The target is a bacterial cupin domain-containing protein, a member of a family built around a small β-barrel.

Target sequence: MIDHEENIKSIELRGDSLKNIKKQILIGPKDGFNGYMRMFTIGENGYTPYHTHDWYHVNYVTEGKGILRLGETENKLEKGSIAYVSPGMKHQFINTGKGDLKLLCLVPEKGDSY

Starting binder, an 82-residue minibinder: VRRREEDEQQLQRLLQYIPEEDQDEFELIYRQVMRQPASLQQELQQIAQQIEQAGQSNSAAARARRQRLLRRIYNRFVYLLF

A model of the two together, with the target as the first chain:
């Protein structure tokens, strides 16, 4: 399989714990991958929940600037930043820049569904 | 397989009461929750039943109630999408 992110449906997520989040499932088990590769687009002043879950995720920042709260530590993000968030680690991504903060997010099969 | 068919039938019924701009996110949440332990599934089913009940009326109060129930679903379950 080969495709482009512009052809993948982008879904706006809502809730009181987050702001300005769009999600795309780019690659998953339907393609033979034992997990999900997702793209999150965090708009200006946007943020993900400050939360935990019992699976890991791996992140790569493709665009923008922000902060990853990882436990009690704030970490600056920029294009090319990588992160591993272990199961149970409290974390939050925050857009602190102009324009979008975009990041790839890889999770195991239990971390998402279609 | 039979459970999956029943879940999809319920999802299609519920979507009739979900605003178009919310349907994609609701589908993701519904399907993700149905993969979880039974207690979490039951939480969603209880709220969904209230949405169906409120869907018997098109009054302003019923529409407002469905909107509040939908927001409750988002706040409870959206973490599963991250």
């Amino acid at each position: 399989m080969i495709d482009h992110e512009e052809n993948i449906k982008s879904i706006e997520l809502r809730g009181d714990s987050l702001k300005n989040i769009k999600k795309q499932i780019l690659i998953g088990p339907k393609d033979g991958f034992n997990g999900y590769m997702r793209m999150f687009t965090i708009g200006e002043n946007g943020y993900t929940p400050y939360h935990t879950h019992d699976w890991y995720h791996v992140n790569y920042v493709t665009e923008g600037k922000g902060i990853l709260r990882l436990g009690e530590t704030e970490n600056k993000l920029e294009k090319g930043s990588i992160a591993y968030v272990s199961p149970g680690m409290k974390h939050q991504f925050i857009n602190t820049g102009k324009g979008d903060l975009k990041l790839l997010c890889l999770v195991p099969e239990k971390g998402d569904s279609y | 397989v039979r459970r999956r068919e029943e879940d999809e039938q319920q999802l299609q019924r519920l979507l009739q009461y979900i605003p178009e701009e919310d349907q994609d996110e609701f589908e993701l949440i519904y399907r993700q929750v149905m993969r979880q332990p039974a207690s979490l599934q039951q939480e969603l089913q209880q709220i969904a039943q209230q949405i169906e009940q409120a869907g018997q009326s098109n009054s302003a109060a019923a529409r407002a109630r469905r909107q509040r129930l939908l927001r409750r679903i988002y706040n409870r379950f959206v973490y599963l999408l991250f």

The site took in the target's loop around Leu13, Arg14 and Asp16, strand residues such as Lys23 and Phe40, the loop holding Pro49 and His51, and the tail from Glu109 to Tyr114. The binder met it with helices 2 and 4 and its last residue.

All structures and binding effects described here were predicted by computation, and none was measured. Each trial was compared with the parent, the best design up to that point.

## Trial 1

Y74F and L81K altered helix 4, where Tyr74 lay against the target's Arg14, and Leu81 touched its Leu13 and hydrogen-bonded through the backbone to its Lys23. The pair was predicted to destabilize the complex severely. No reliable binding mode emerged, though a lysine so near the target's Lys23 may have been repelled.

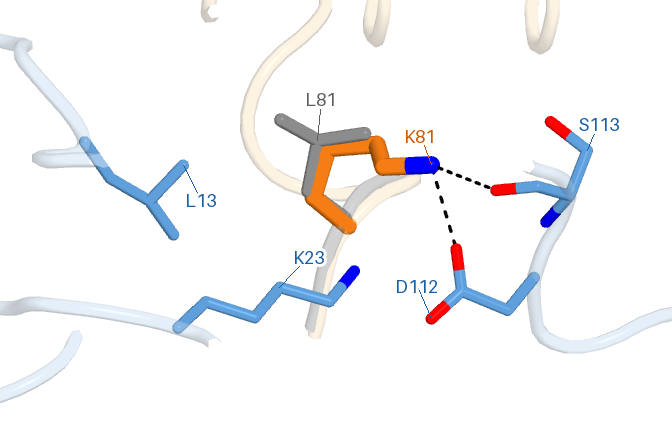
L81K near target residues Leu13 and Lys23, with the old side chain gray, the new one orange and the target blue. In every panel, a dashed line is a polar contact in that particular model; the text counts only contacts that most of the models share.

## Trial 2

D22V and E25G replaced helix 2 acids that formed salt bridges with the target's Arg14, while N75L replaced a helix 4 hydrogen-bond partner of its Asp16. The prediction was strongly deleterious. Val22 still touched Arg14, but Gly25 only grazed the target and Leu75 had no lasting contact. Losing polar pairings and placing glycine in a helix probably both hurt.

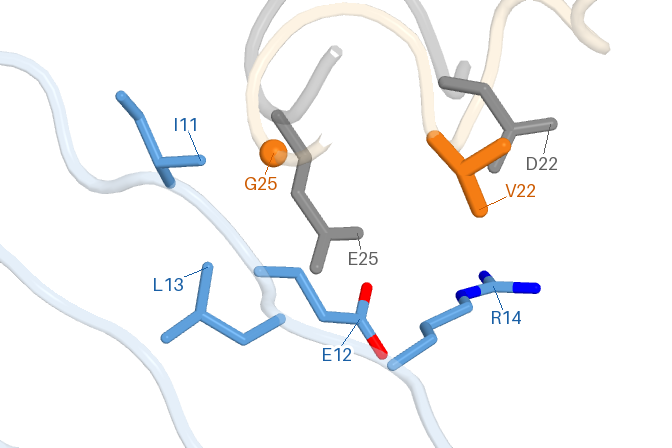
E25G and D22V beside target residues Ile11, Leu13 and Arg14.

## Trial 3

R35K changed a helix 2 residue bonded to the target's backbone at Glu109 and Asp112. F82L shrank the terminal residue, which sat among the target's Leu13, Leu18, Ile21, Phe40, Pro49 and His51. Together they were predicted to stabilize the complex, and this design became the parent. Lys35 kept those bonds and added one to the target's Ser113, while Leu82 retained Leu13, Phe40, Pro49 and His51. Either the added bond or an easier fit could explain the gain.

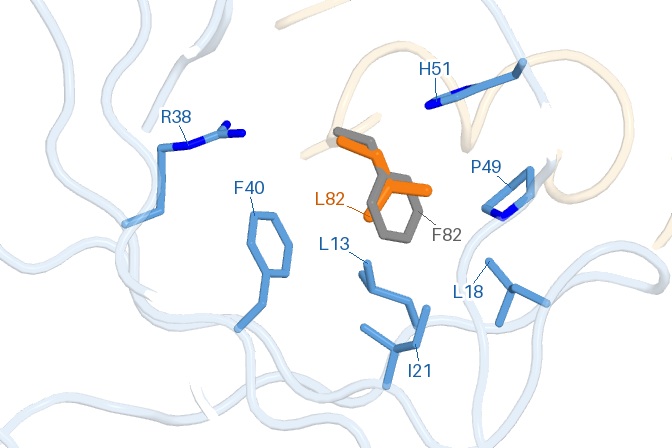
F82L among target residues Leu13, Phe40, Pro49 and His51.

## Trial 4

In helix 2, E25D shortened the acid lying along the target's Leu13 and Arg14, and Q32M removed an amide bonded to its Lys110, Gly111 and Ser113. These edits were predicted to be very harmful. Asp25 held the salt bridge but lost the packing and a backbone bond, and Met32 touched the tail without hydrogen bonding. Either loss might have been responsible.

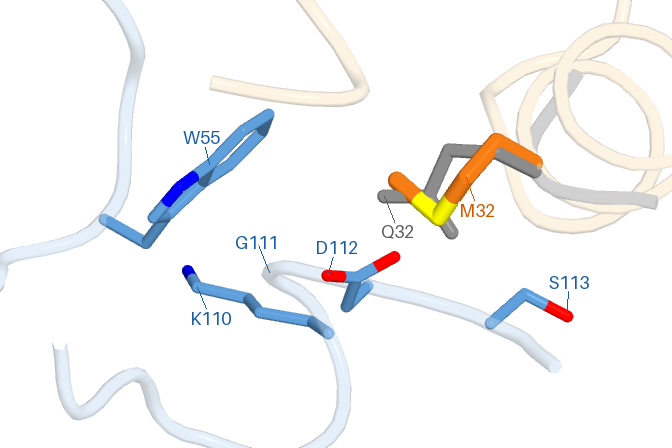
Q32M beside target residues Lys110 through Ser113.

## Trial 5

V78W enlarged a helix 4 residue touching the target's Leu18, and L81E put an acid where the backbone bonded to its Lys23. A large destabilization was predicted, and the binder could not be placed with confidence. Crowding by tryptophan or a partly buried charge were possible causes.

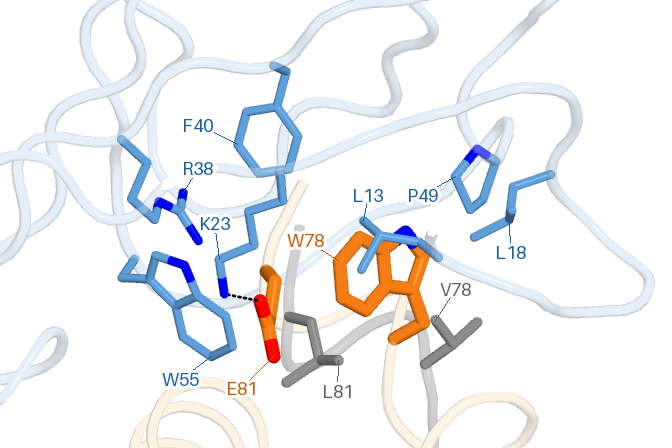
L81E and V78W near target residues Leu18, Lys23 and Arg38.

## Trial 6

E25L gave up the salt bridge and backbone bond to the target's Arg14. It came with R3K in helix 1 and R68E in helix 4, neither position in regular contact. The set was predicted to be beneficial and was carried forward. Leu25 rested against the target's Ile11, Leu13 and Arg14, suggesting that this greasy patch suited a hydrocarbon side chain, although the other edits may have contributed.

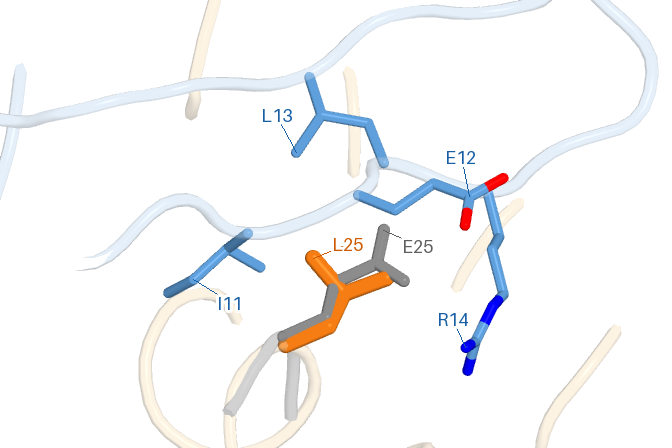
E25L against target residues Ile11, Leu13 and Arg14.

## Trial 7

Q32K replaced the amide bonded to the target's tail, Y74A trimmed the ring against its Arg14, and L81H changed the residue whose backbone now bonded to its Lys23 and Arg38. The combination was predicted to be highly deleterious. Lys32 and His81 both found the target's Asp112, but Ala74 scarcely reached Arg14, and the binder's Gln32 and Lys35 bonds to the tail backbone vanished. The new polar contacts apparently could not compensate.

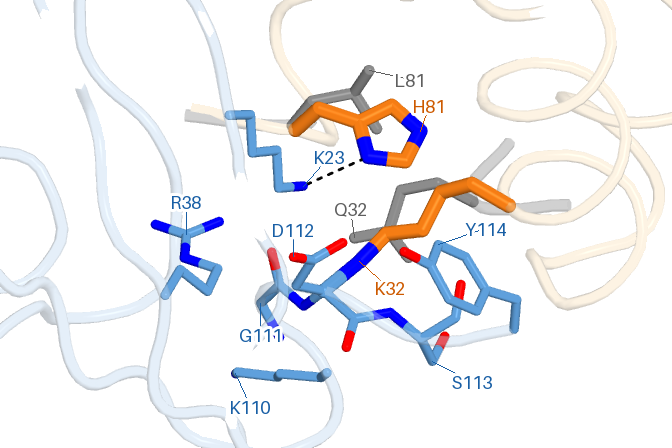
Q32K and L81H near target residues Lys23, Arg38 and Asp112.

## Trial 8

D24E lengthened a helix 2 acid paired with the target's Lys9, K35H replaced the lysine bonded to its tail, and L81W added bulk near its Lys23. The complex was predicted to be greatly destabilized. Glu24 kept its contacts, but His35 disengaged and Trp81 lost the Lys23 bond. Histidine probably lacked lysine's reach, and tryptophan may have fitted poorly.

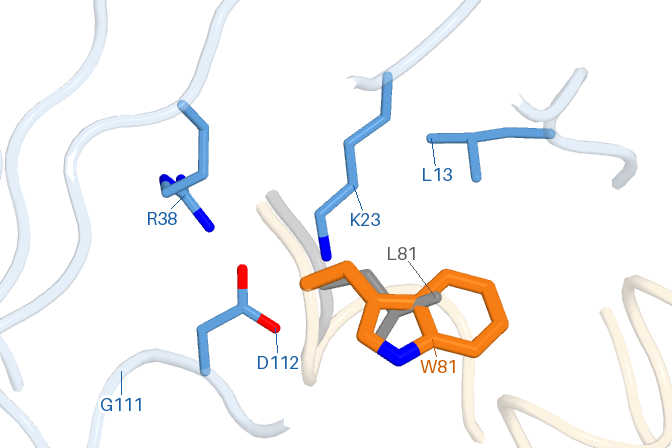
L81W near target residues Lys23 and Arg38.

## Trial 9

D22E extended the acid paired with the target's Arg14, L28A shortened a helix 2 contact with its Ile11 and Tyr114, and Y79N replaced a helix 4 ring against its His51. The predicted effect was neutral, and the parent stayed. Glu22 and Asn79 kept their partners, while Ala28 only brushed the tail. These positions seemed tolerant, unless gains and losses had canceled.

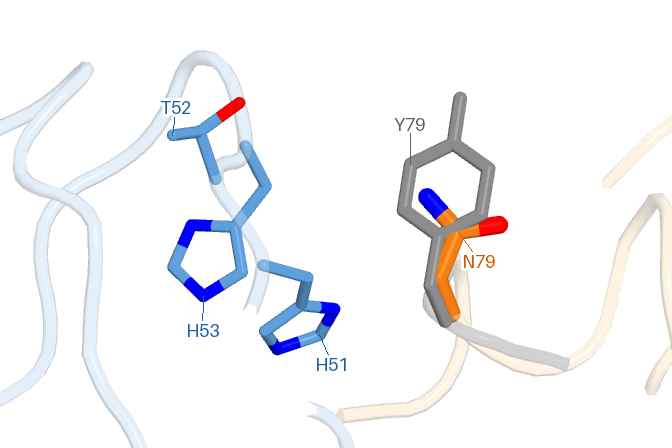
Y79N beside target residues His51, Thr52 and His53.

## Trial 10

E21K reversed the charge of a helix 2 residue whose backbone bonded to the target's Arg14, and L81F put a ring near its Lys23 and Arg38. This pair was predicted to do considerable harm. Lys21 kept its bond, while Phe81 leaned on Lys23 and lost Arg38. Helix 2 contacts also slipped, perhaps through repulsion from Arg14 or displacement by the ring.

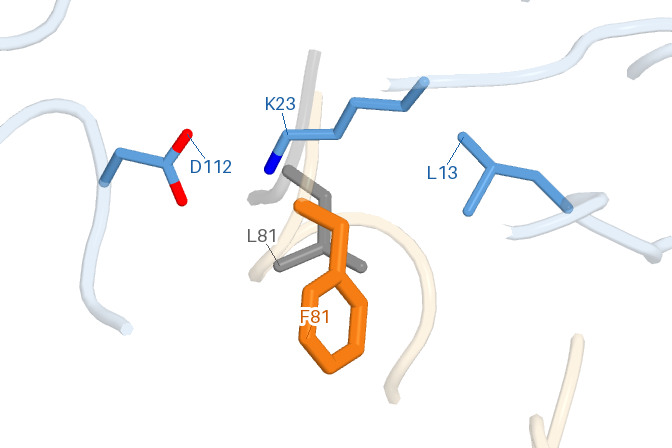
L81F near target residues Leu13, Lys23 and Asp112.

## Trial 11

R31L changed a helix 2 residue skimming the target's Ser113 and Tyr114, Y79L removed the ring against its His51, and L81S shrank the residue by its Lys23. The result was predicted to be deleterious. Leu31 remained peripheral, Leu79 shifted to the target's Pro49, and Ser81 kept its backbone bonds. Helix 2 lost some hold on the tail, a possible cause that could not be traced to one edit.

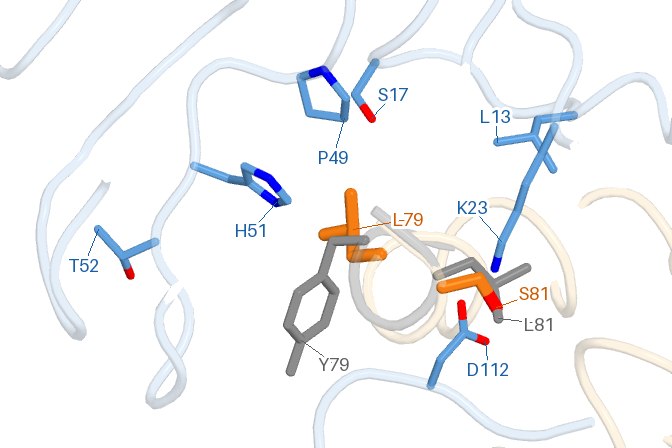
L81S and Y79L near target residues Lys23, Pro49 and His51.

## Trial 12

R71L removed a helix 4 salt bridge with the target's Asp16, and L82E charged the residue nestled against its Leu13 and Phe40. Prediction showed the complex sharply destabilized, with no trustworthy arrangement. Burying a carboxylate in a largely nonpolar pocket was a plausible cost, as was the lost bridge.

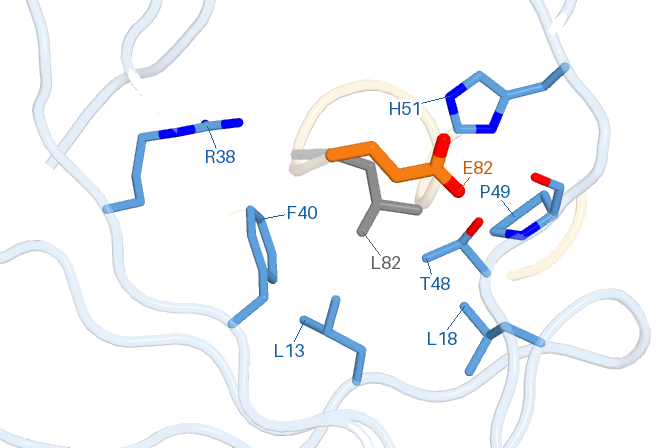
L82E overlaid on the parent's pose, among target residues Leu13, Phe40 and Pro49.

## Trial 13

Q32M again removed the amide bonded to the target's tail, this time with V78I beside its Leu18. The edits were predicted to be harmless but no improvement, and were not kept. Met32 reached the target's Trp55 and Ile78 its Leu13, so extra packing may have offset the lost hydrogen bonds. This made E25D the likelier culprit in trial 4.

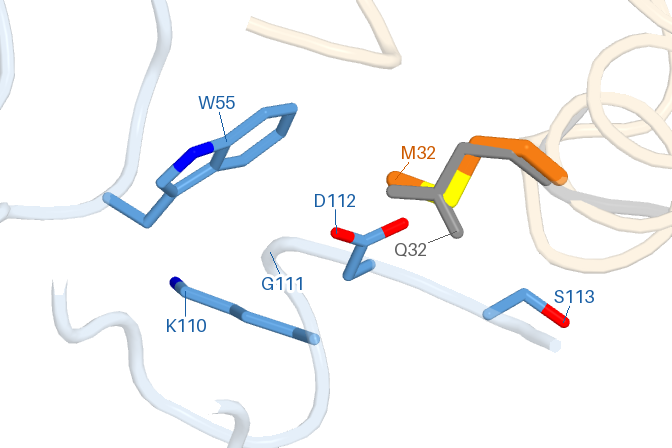
Q32M near target residues Trp55, Gly111, Asp112 and Ser113.

## Trial 14

L28M changed the residue between the target's Ile11 and Tyr114, while E27A and Y30F altered helix 2 positions without persistent contacts. The trio was predicted to be helpful and became the parent. Met28 traded Ile11 for the target's Lys23, and the binder's Arg31 gained a bond to the backbone of Tyr114. Methionine's flexibility may have improved the fit, or alanine may have steadied the helix.

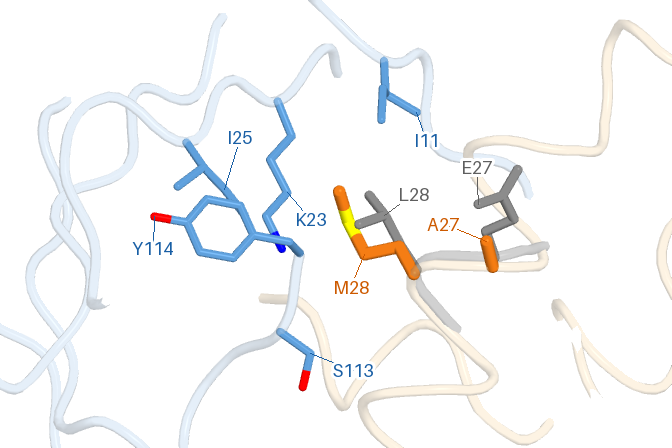
L28M, made alongside E27A, near target residues Ile11, Lys23 and Tyr114.

## Trial 15

L25E restored the original acid at the target's Ile11 and Leu13 patch. Q36H changed a loop residue at the fringe of its Trp55 and Lys110, and L80M a helix 4 contact with Trp55. The outcome was predicted to be strongly deleterious. His36 and Met80 contacted the target much as before, while Glu25 regained its Arg14 bonds but lost Ile11. As in trial 6, nonpolar coverage seemed worth more than this salt bridge.

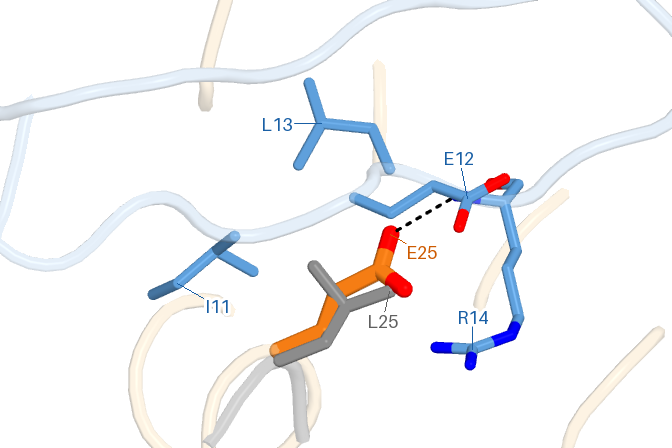
L25E beside target residues Ile11, Leu13 and Arg14.

## Trial 16

Q32K exchanged the tail-binding amide for a positive charge, and R71L removed the charge facing the target's Asp16. They were predicted to destabilize the complex. Lys32 paired with the target's Asp112 but lost glutamine's bonds, and Leu71 merely touched Asp16. Neighboring helix 2 contacts also gave way, suggesting that one new salt bridge did not repay these losses.

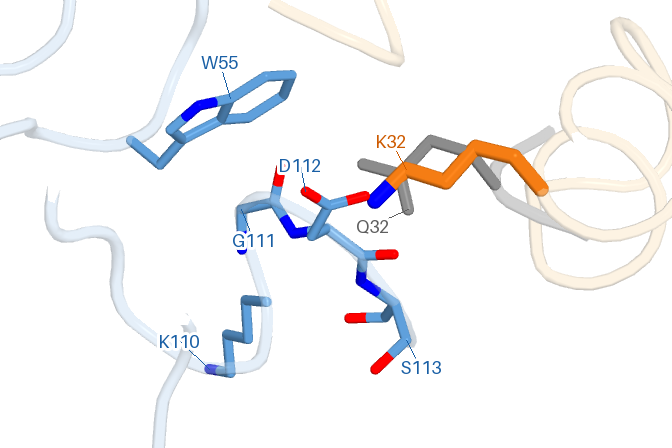
Q32K beside target residues Lys110 through Ser113.

## Trial 17

Y79R, L81R and L82Q made the binder's end more polar, replacing residues that met the target's His51, its Lys23 and Arg38, and its Phe40 pocket, respectively. The changes were predicted to be very harmful and left no dependable pose. Added positive charge near basic residues, or an amide in the pocket, could have been responsible.

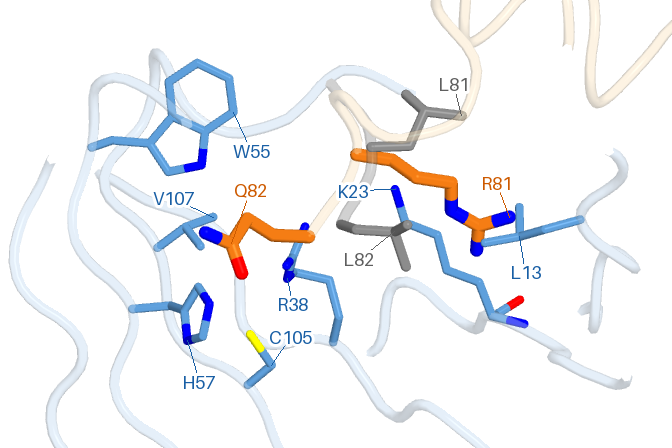
L82Q and L81R overlaid on the parent's pose, near target residues Leu13, Lys23 and Arg38.

## What the predictions favor

The best design came from trial 14 and carried R3K, E25L, E27A, L28M, Y30F, R35K, R68E and F82L. It had a confidently modelled interface and was predicted to bind far better than the starting binder.

Final sequence: VRKREEDEQQLQRLLQYIPEEDQDLFAMIFRQVMKQPASLQQELQQIAQQIEQAGQSNSAAARARRQELLRRIYNRFVYLLL

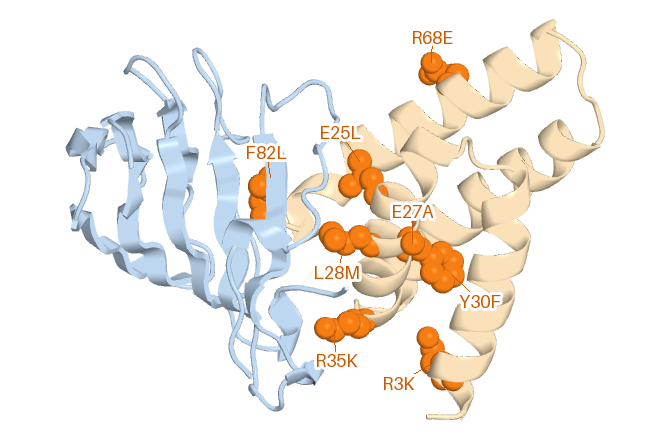
The final complex, with the target pale blue, the binder pale orange and the changed side chains as orange spheres.

Because edits always came in groups, the preferences at single positions are inferences. The predictions favor leucine at binder position 25, over the target's Ile11 and Leu13, and at 82, against its Phe40 and Pro49. Along the target's tail they favor flexible methionine at binder position 28 and hydrogen-bond donors at 32 and 35, namely glutamine and lysine, though methionine at 32 was tolerated alongside V78I.

They also favor keeping an acid at binder position 22 and Tyr74 against the target's Arg14, the binder's Arg71 and Asn75 facing its Asp16, and a modest branched side chain at 78. The binder's Leu81 appears best left alone, since every design that replaced it fared worse. The predictions argue against glycine or acids at binder position 25, lysine at 32, histidine at 35, and polar or charged side chains at 82.